Reading the interface of a minibinder against a GNAT acetyltransferase

The starting design is a 63-residue minibinder that lays two helices and a short tail against a GNAT family N-acetyltransferase from Corynebacterium. Every structure and change in binding described here is predicted, not measured.

Target sequence: MIERASFSDLSATDAYAISALRTDVFYLEQSCEEPEMDWRDLEDTAEHYFIRDDNDSRKIIAYLRVIDTLDEYSSSYPRTIGRVVVDAASRGRGLSSKLLQQVIADHPDTGLILHAQTQAKGVYEKAGFHEVGETFMEAGIEHITMVRDAARGEA

Starting design: NWLKFPPPGAPAAEQEAFSQAVRARMDELSDRLRRSDEGEPGAISEESDRELMMLFDYLPERQ

The predicted pose of the binder on its target:
């Protein structure tokens, strides 16, 4: 079951569980050199999407974040998807794809943007994203910016 | 036809080799699906789609 919350609606336990999952993967597993807590989690428009463990409801096993786009893409693609992560023991179940589909279902009239590892392009293309710009390297992995147009221009 | 996964506590070199294998498999599936869109839809596309969605869990994206 997918949950969505602003920071102010997260319990202290859930905020802790989200932080534990993100730091376990990005710091410890992937050795990211940048601060994981970027203070954007607290923005009024930040949305935290997550899935709980079936057997321990305090544990969060999959997560992603939706925040405001701050670069030149913001006019057409005002919302950015990031922090896509699944707990190592829970991988191979399609949990991140389910979270992505829920974000799309919740934002039908909103342009969306993300940085995709090029190996994941097929997943995003099936979800209606397309490539823009050129590839770039991030943390030793090739990426491409991908965007999804709003379903209608009537918003 | 799923890849054999190392246990979560496996040595770093084994985890890196697994990560590279996942990425190679996703490239293969993506190429297969692109060729299928050009003329061969059906059950093979559905199986490749499901495998790709499951493998997506292994590619955390920080941004």
């Amino acid at each position: 079951m997918i949950e969505r919350a602003s920071f102010s609606d997260l319990s202290a336990t859930d905020a802790y569980a989200i932080s534990a999952l993100r730091t376990d993967v990005f710091y410890l597993e992937q050795s990211c050199e940048e601060p994981e807590m970027d203070w954007r989690d607290l923005e009024d428009t930040a949305e935290h999407y997550f899935i709980r463990d079936d057997n321990d409801s305090r544990k969060i096993i999959a997560y992603l974040r939706v925040i405001d786009t701050l670069d030149e893409y913001s006019s057409s693609y005002p919302r950015t998807i990031g922090r896509v992560v699944v707990d190592a023991a829970s991988r191979g179940r399609g949990l991140s794809s389910k979270l992505l589909q829920q974000v799309i279902a919740d934002h039908p009239d909103t342009g969306l943007i993300l940085h995709a590892q090029t190996q994941a392009k097929g997943v995003y293309e099936k979800a209606g994203f397309h490539e823009v710009g050129e590839t770039f390297m991030e943390a030793g992995i090739e990426h491409i910016t991908m965007v999804r147009d709003a379903a209608r221009g009537e918003a | 036809n799923w890849l054999k996964f190392p246990p979560p506590g496996a040595p770093a070199a084994e985890q890196e080799a697994f990560s590279q294998a996942v990425r190679a498999r996703m490239d293969e599936l993506s190429d297969r699906l692109r060729r299928s869109d050009e003329g061969e839809p059906g059950a093979i596309s559905e199986e490749s789609d499901r495998e790709l969605m499951m493998l997506f869990d292994y590619l955390p994206e920080r941004q």

The binder's first helix reaches target Q117 and Q119 through R23. Its second helix sets F56 among target S96, S97, A120, V123 and Y124, while D57 hydrogen-bonds to the target backbone from G92 to S96. In the tail, E61 and R62 pair backbone to backbone with the target strand at R83 and V84. Mutations always refer to the binder, and each variant is made from and compared with the best so far, called the working design.

What does M53D do in the second helix? Computed binding goes up, and the variant becomes the working design. Methionine rested against target S97, V123 and K126. Aspartate gives up V123 but hydrogen-bonds to S97 and forms a salt bridge with K126, which suggests that a small acid suits this polar spot.

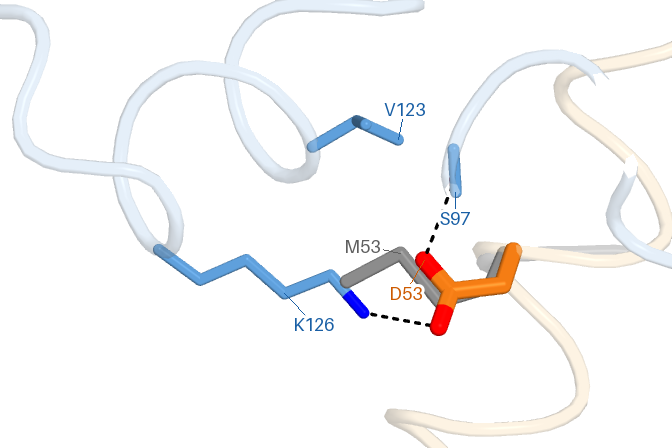
M53D beside target S97, V123 and K126, with the old side chain in gray, the new one in orange and target residues in blue. Each close-up shows one of several predicted models, with close polar atoms joined by dashes; a bond that most other predictions lack is treated as absent in the text.

How do the loop mutations P8V and L59M fare together? The variant scores about level with the working design and is set aside. Position 8 makes no lasting contact either way, and methionine at 59 lies against target Q117 and Q119 as leucine did. One greasy side chain apparently stands in for the other.

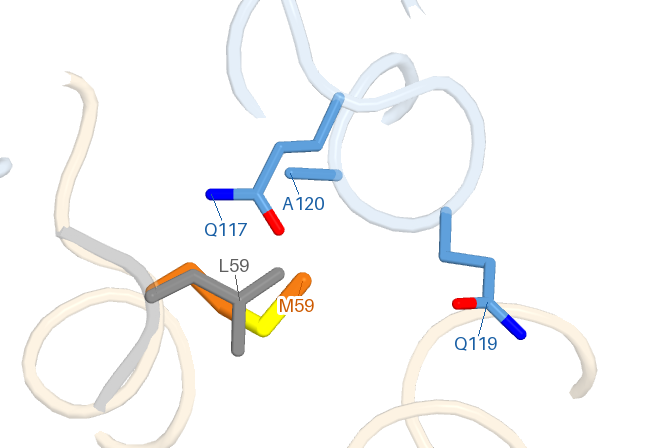
L59M with target Q117, Q119 and A120.

What happens when E61T shortens a tail side chain? Computed binding holds steady, so E61 stays. Threonine loses the hydrogen bonds to target Q117 and H143 but makes one to Y124, and it keeps both the packing against V84 and the backbone pairing with R83 and V84. The negative charge seems dispensable here.

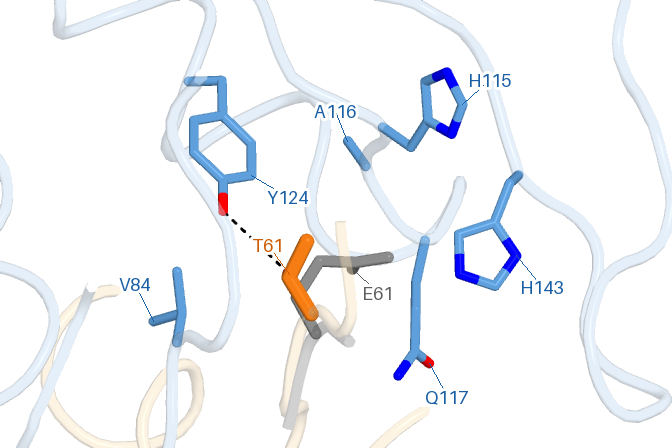
E61T among target V84, H115, Q117, Y124 and H143.

What about E61F, together with R23K in the first helix? The modelled interaction gets weaker, and neither is kept. Phenylalanine preserves the backbone pairing but none of glutamate's other contacts, while lysine loses arginine's hydrogen bond to target Q117. The ring may fit poorly beside the strand, though this pair cannot separate the two effects.

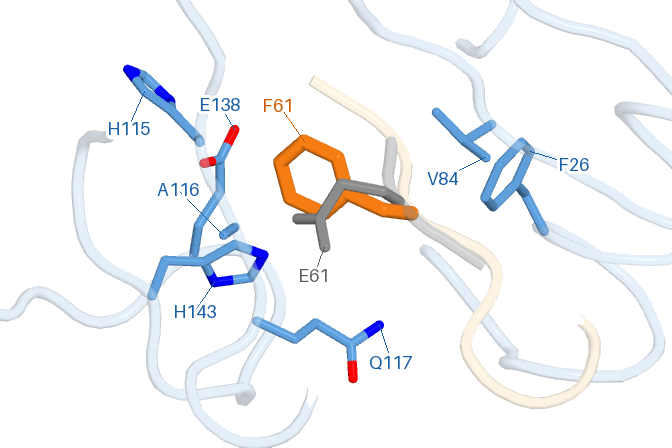
E61F with target F26, V84, H115, Q117 and H143.

How does the binder respond to two tyrosines, P8Y and M26Y? It scores far below the working design, and both are dropped. Y8 reaches target A88, and Y26, in the first helix, extends methionine's contact with A120 to Q119 and V123, adding hydrogen bonds to the target backbone. Meanwhile binder F56 loses target A120, and binder L59 loses Q117. The added bulk may be displacing more useful contacts.

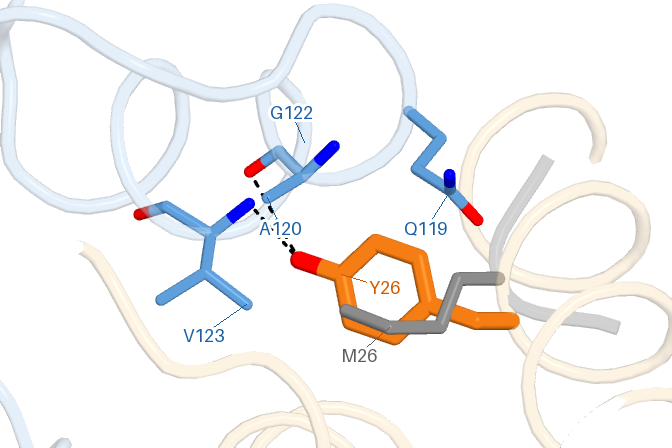
M26Y beside target Q119, A120, G122 and V123.

What comes of pairing L3Y with R23L? By the model, this variant is about as likely to bind, and the working design stands. Y3, near the start of the chain, only grazes target G92. Leucine at 23 still leans on Q119 but cannot hydrogen-bond to Q117, so arginine's bond there appears to matter little.

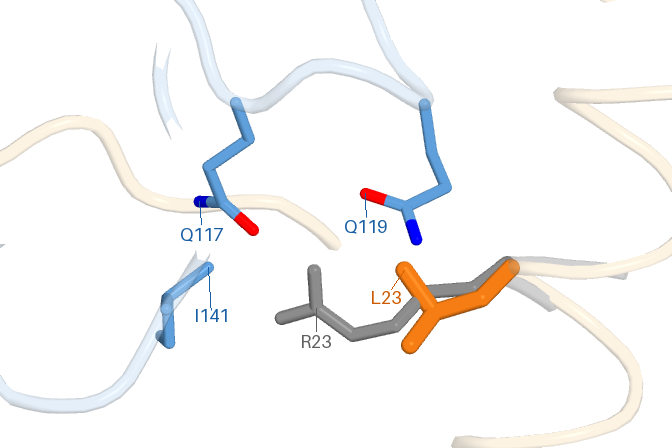
R23L with target Q117, Q119 and I141.

What if the tail takes L59S and R62D? Computed binding goes down sharply, and the pair is discarded. The variant has no reliable placement, so only the old contacts offer clues. L59 lay against target Q117 and Q119, and R62 against F26 and C32. Shorter side chains could forfeit that packing, and aspartate might also be repelled by the target's nearby E34 and E36.

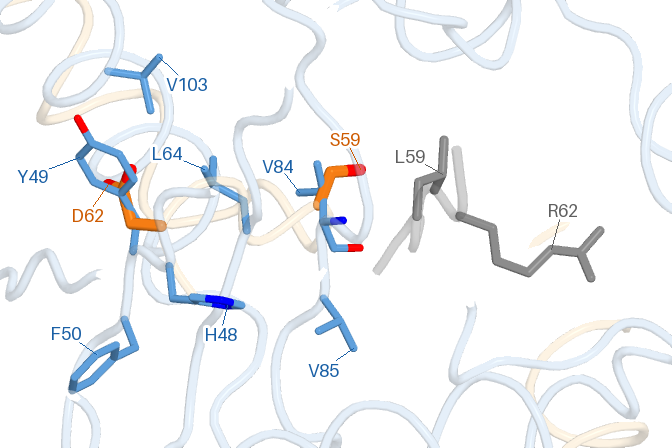
R62D and L59S laid onto the earlier design's pose, with target residues including H48, Y49, F50, V84 and V85.

Do S30N and D37R in the first helix make a difference? The modelled interaction gets stronger, and both are carried forward. Serine only skimmed target Q119 and G122, whereas asparagine hydrogen-bonds to their backbone. D37 had no stable partner, but arginine forms a salt bridge with target E125, replacing one from binder R34. Longer reach plausibly helps at both sites, although the credit cannot be divided.

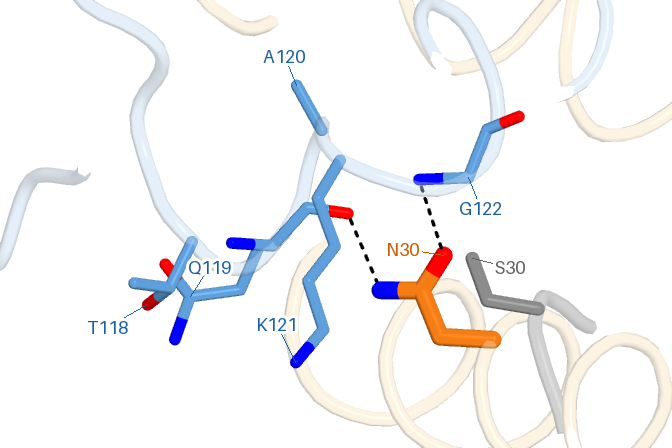
S30N alongside target T118 through G122.

What follows from D27P in the first helix and D57H in the second? The variant is far less likely to bind, by the model, and is not kept. Its position on the target is uncertain. D27 had hardly any contact, but proline can disrupt a helix. D57 nestled against the backbone of target G92 to S96, where a larger, mostly neutral histidine would probably fit badly. Either mutation could be responsible.

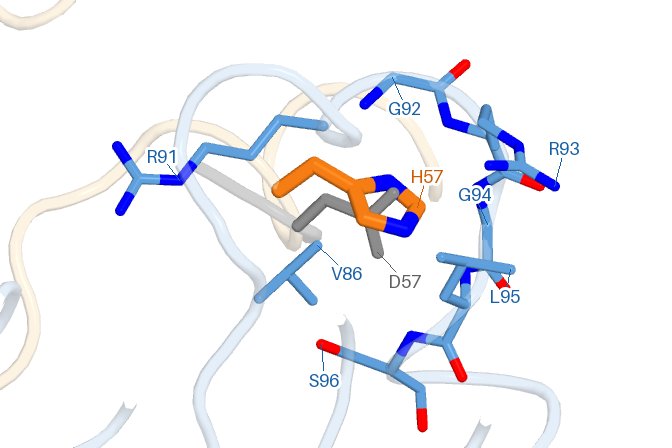
D57H laid onto the earlier design's pose, with target V86 and R91 through S96.

And if D27K is combined with Y58V in the second helix? This variant scores far below the working design, which stays as it is. K27 finds no lasting partner. Tyrosine at 58 covered target R91 and G92, while valine only brushes R91. Losing the broad ring is a likely cause, though the charge reversal at 27 may contribute.

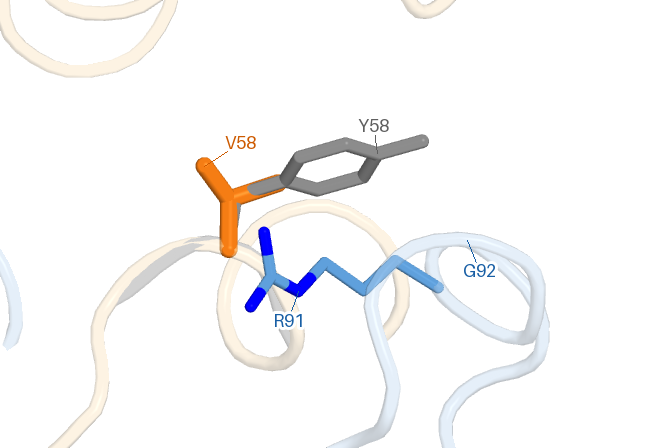
Y58V beside target R91 and G92.

What does N30S, a return to serine, do alongside Q63V at the tail's tip? Computed binding goes down, so N30 and Q63 remain. Serine keeps the hydrogen bond to the backbone of target G122 but loses the one to Q119. Valine touches target G82, whereas glutamine lay against H115. This fits a useful role for N30 without isolating it.

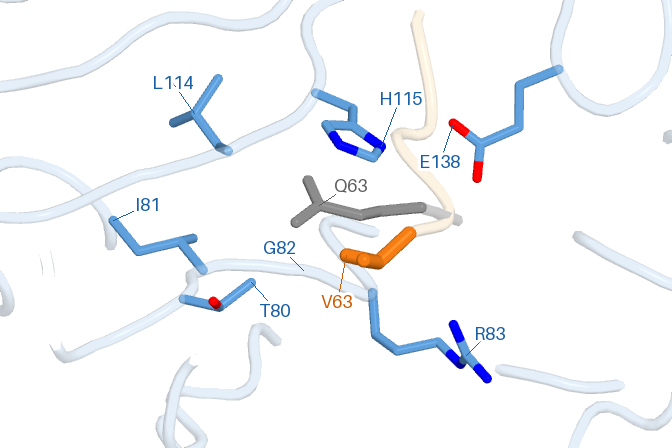
Q63V with target T80, G82, R83 and H115.

Does L52M in the second helix matter? The variant scores above the working design and takes its place. Leucine touched target V123 and K126, and methionine keeps both while also reaching G122. Its longer, unbranched side chain probably settles more closely against the target helix, where glycine leaves room.

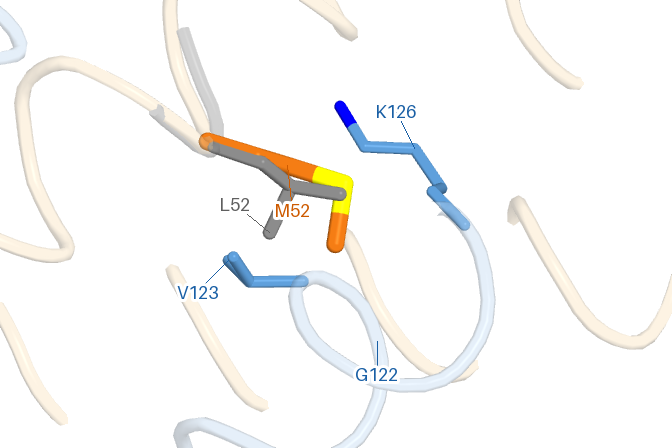
L52M against target G122, V123 and K126.

What about I44F and S45T, in the loop between the helices? By the model, the binder is more likely to bind, and both mutations are kept. Neither original residue held a contact with the target, and T45 makes none either. F44, however, lies against target K126. A ring resting on lysine's hydrocarbon stem is a plausible explanation, but threonine could also influence the loop's shape.

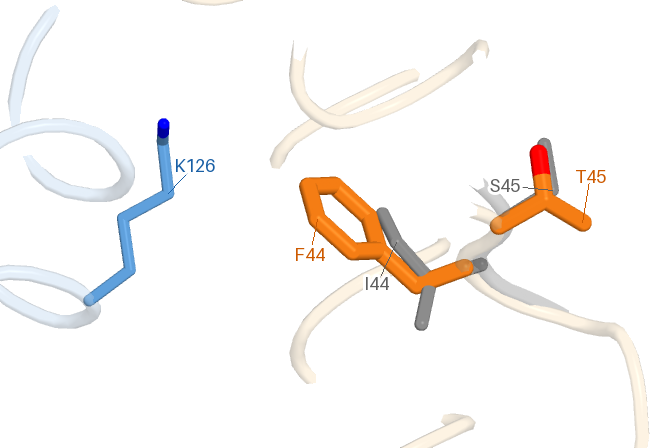
I44F and S45T with target K126.

How does M54Y fare in the second helix? The modelled interaction is essentially unchanged, so the mutation is not adopted. Both methionine and tyrosine rest on target G92, and the ring and its hydroxyl find no further partner. Extra size apparently adds little when it reaches nothing new.

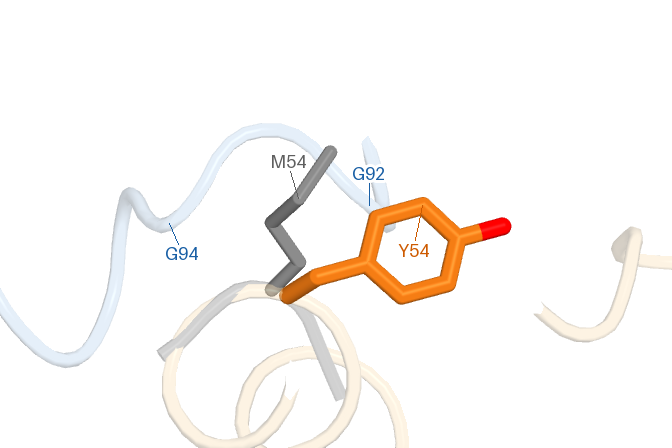
M54Y beside target G92 and G94.

What happens with D53Y and E61D together? Computed binding goes down steeply, and the working design is retained. No dependable arrangement emerges for this variant. Tyrosine cannot reproduce D53's salt bridge with target K126 and may crowd S97, while aspartate at 61 may fall short of Q117 and Y124. Since the short threonine was tolerated at 61, length alone is an unlikely explanation.

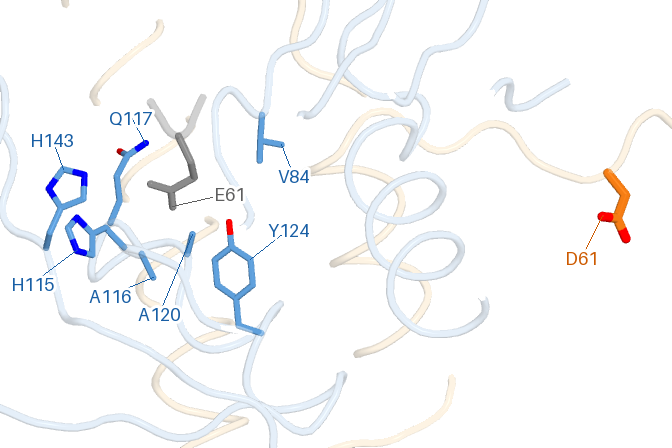
E61D laid onto the earlier design's pose, with target V84, A116, Q117 and Y124.

What if M54Y comes with F5P, in the binder's opening loop? The pair scores above the working design, and both are carried forward. Y54 again simply rests on target G92. F5 made only glancing contact with R91, and proline has no regular partner. Because M54Y alone was neutral, the gain seems to need F5P, by itself or in combination, but the contacts do not explain it.

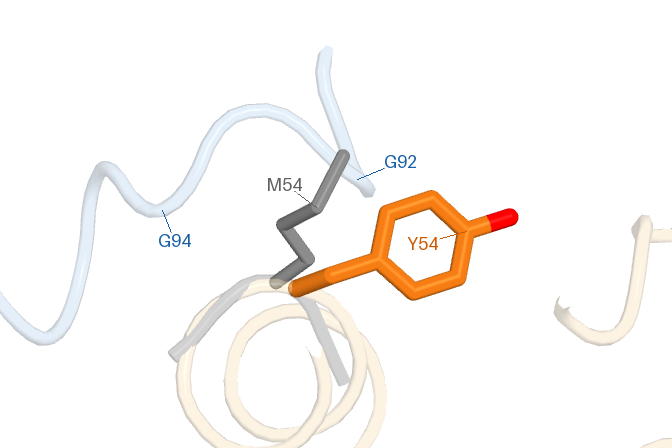
M54Y with target G92 and G94.

How do two smaller residues, R23N and F56S, affect things? Computed binding stays about the same, and neither is taken up. N23 still touches target Q119 but loses the hydrogen bonds to Q117 and Q119. Serine at 56 gives up the ring's contacts with A120 and Y124, keeps V123, and hydrogen-bonds to S96 and S97. In this partly polar pocket, new bonds may offset lost packing.

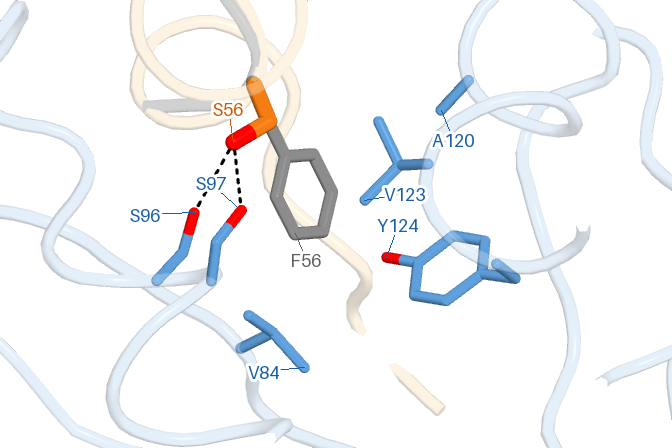
F56S among target S96, S97, A120, V123 and Y124.

What is the effect of removing two charges with D57N and R62M? The modelled interaction gets weaker, so D57 and R62 stay. Asparagine keeps a hydrogen bond to target S96 but loses those to the backbone from G92 to S96, whose NH groups probably prefer a carboxylate. Methionine still lies against target F26 and C32, but the salt bridge with E36 and the backbone pairing with R83 disappear. Both mutations may share the cost.

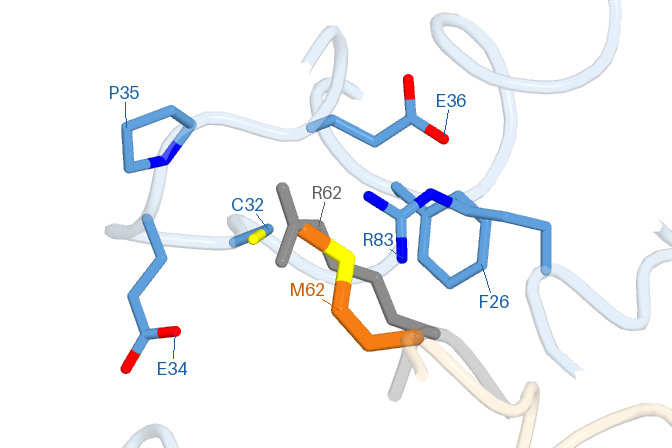
R62M with target F26, C32, E34, P35, E36 and R83.

Where do F56K and E61W leave the binder? It is less likely to bind, by the model, and the variant is set aside. Lysine retains target A120, V123 and Y124 but loses S96 and S97, and it brings a charge with no evident partner. Tryptophan finds other neighbors, including target V25, V85 and V86, while the backbone pairing with R83 and V84 is lost. The large ring may be pushing the tail out of line.

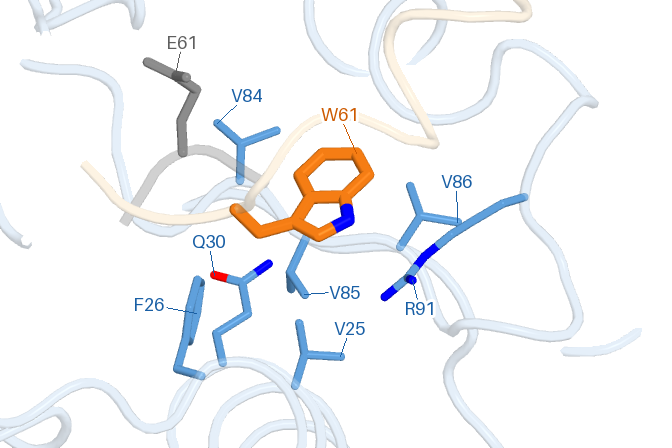
E61W among target V25, Q30, V84, V85 and V86.

The best design overall is the variant that added F5P and M54Y, and it also carries S30N, D37R, I44F, S45T, L52M and M53D. It scores far above the starting design, and its interface is predicted with confidence.

Final design: NWLKPPPPGAPAAEQEAFSQAVRARMDELNDRLRRSREGEPGAFTEESDREMDYLFDYLPERQ

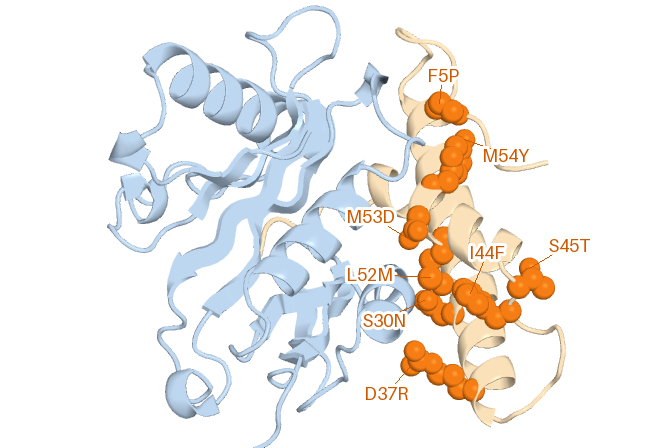
The whole final complex, with the target in pale blue, the binder in pale orange and side chains that differ from the start as orange spheres.

At the heart of the interface, the predictions favor an aspartate at binder position 57, facing the target backbone from G92 to S96, and a broad ring at 58 over R91 and G92. They favor a tail that pairs with target R83 and V84, with glutamate or threonine at 61 and a long, positive side chain at 62 near E36. Much of this is inferred from paired mutations.

Along the target helix from Q119 to K126, the preferred binder offers a flexible methionine at 52 and a small acid at 53 linking S97 and K126, each supported by a single mutation. Asparagine at 30, arginine at 37, an aromatic ring at 44 and proline at 5 belong to favorable pairs. There is more freedom at 23, at 59, which takes leucine or methionine, and at 56, where either a ring or a hydrogen-bonding serine can serve.

The predictions argue against removing the charges at 57 and 62, shrinking 58, placing proline within the first helix, or forcing large rings into 26, 53 or 61. New contacts seem most useful when they leave the aspartate's hold on the target backbone and the tail's strand pairing intact.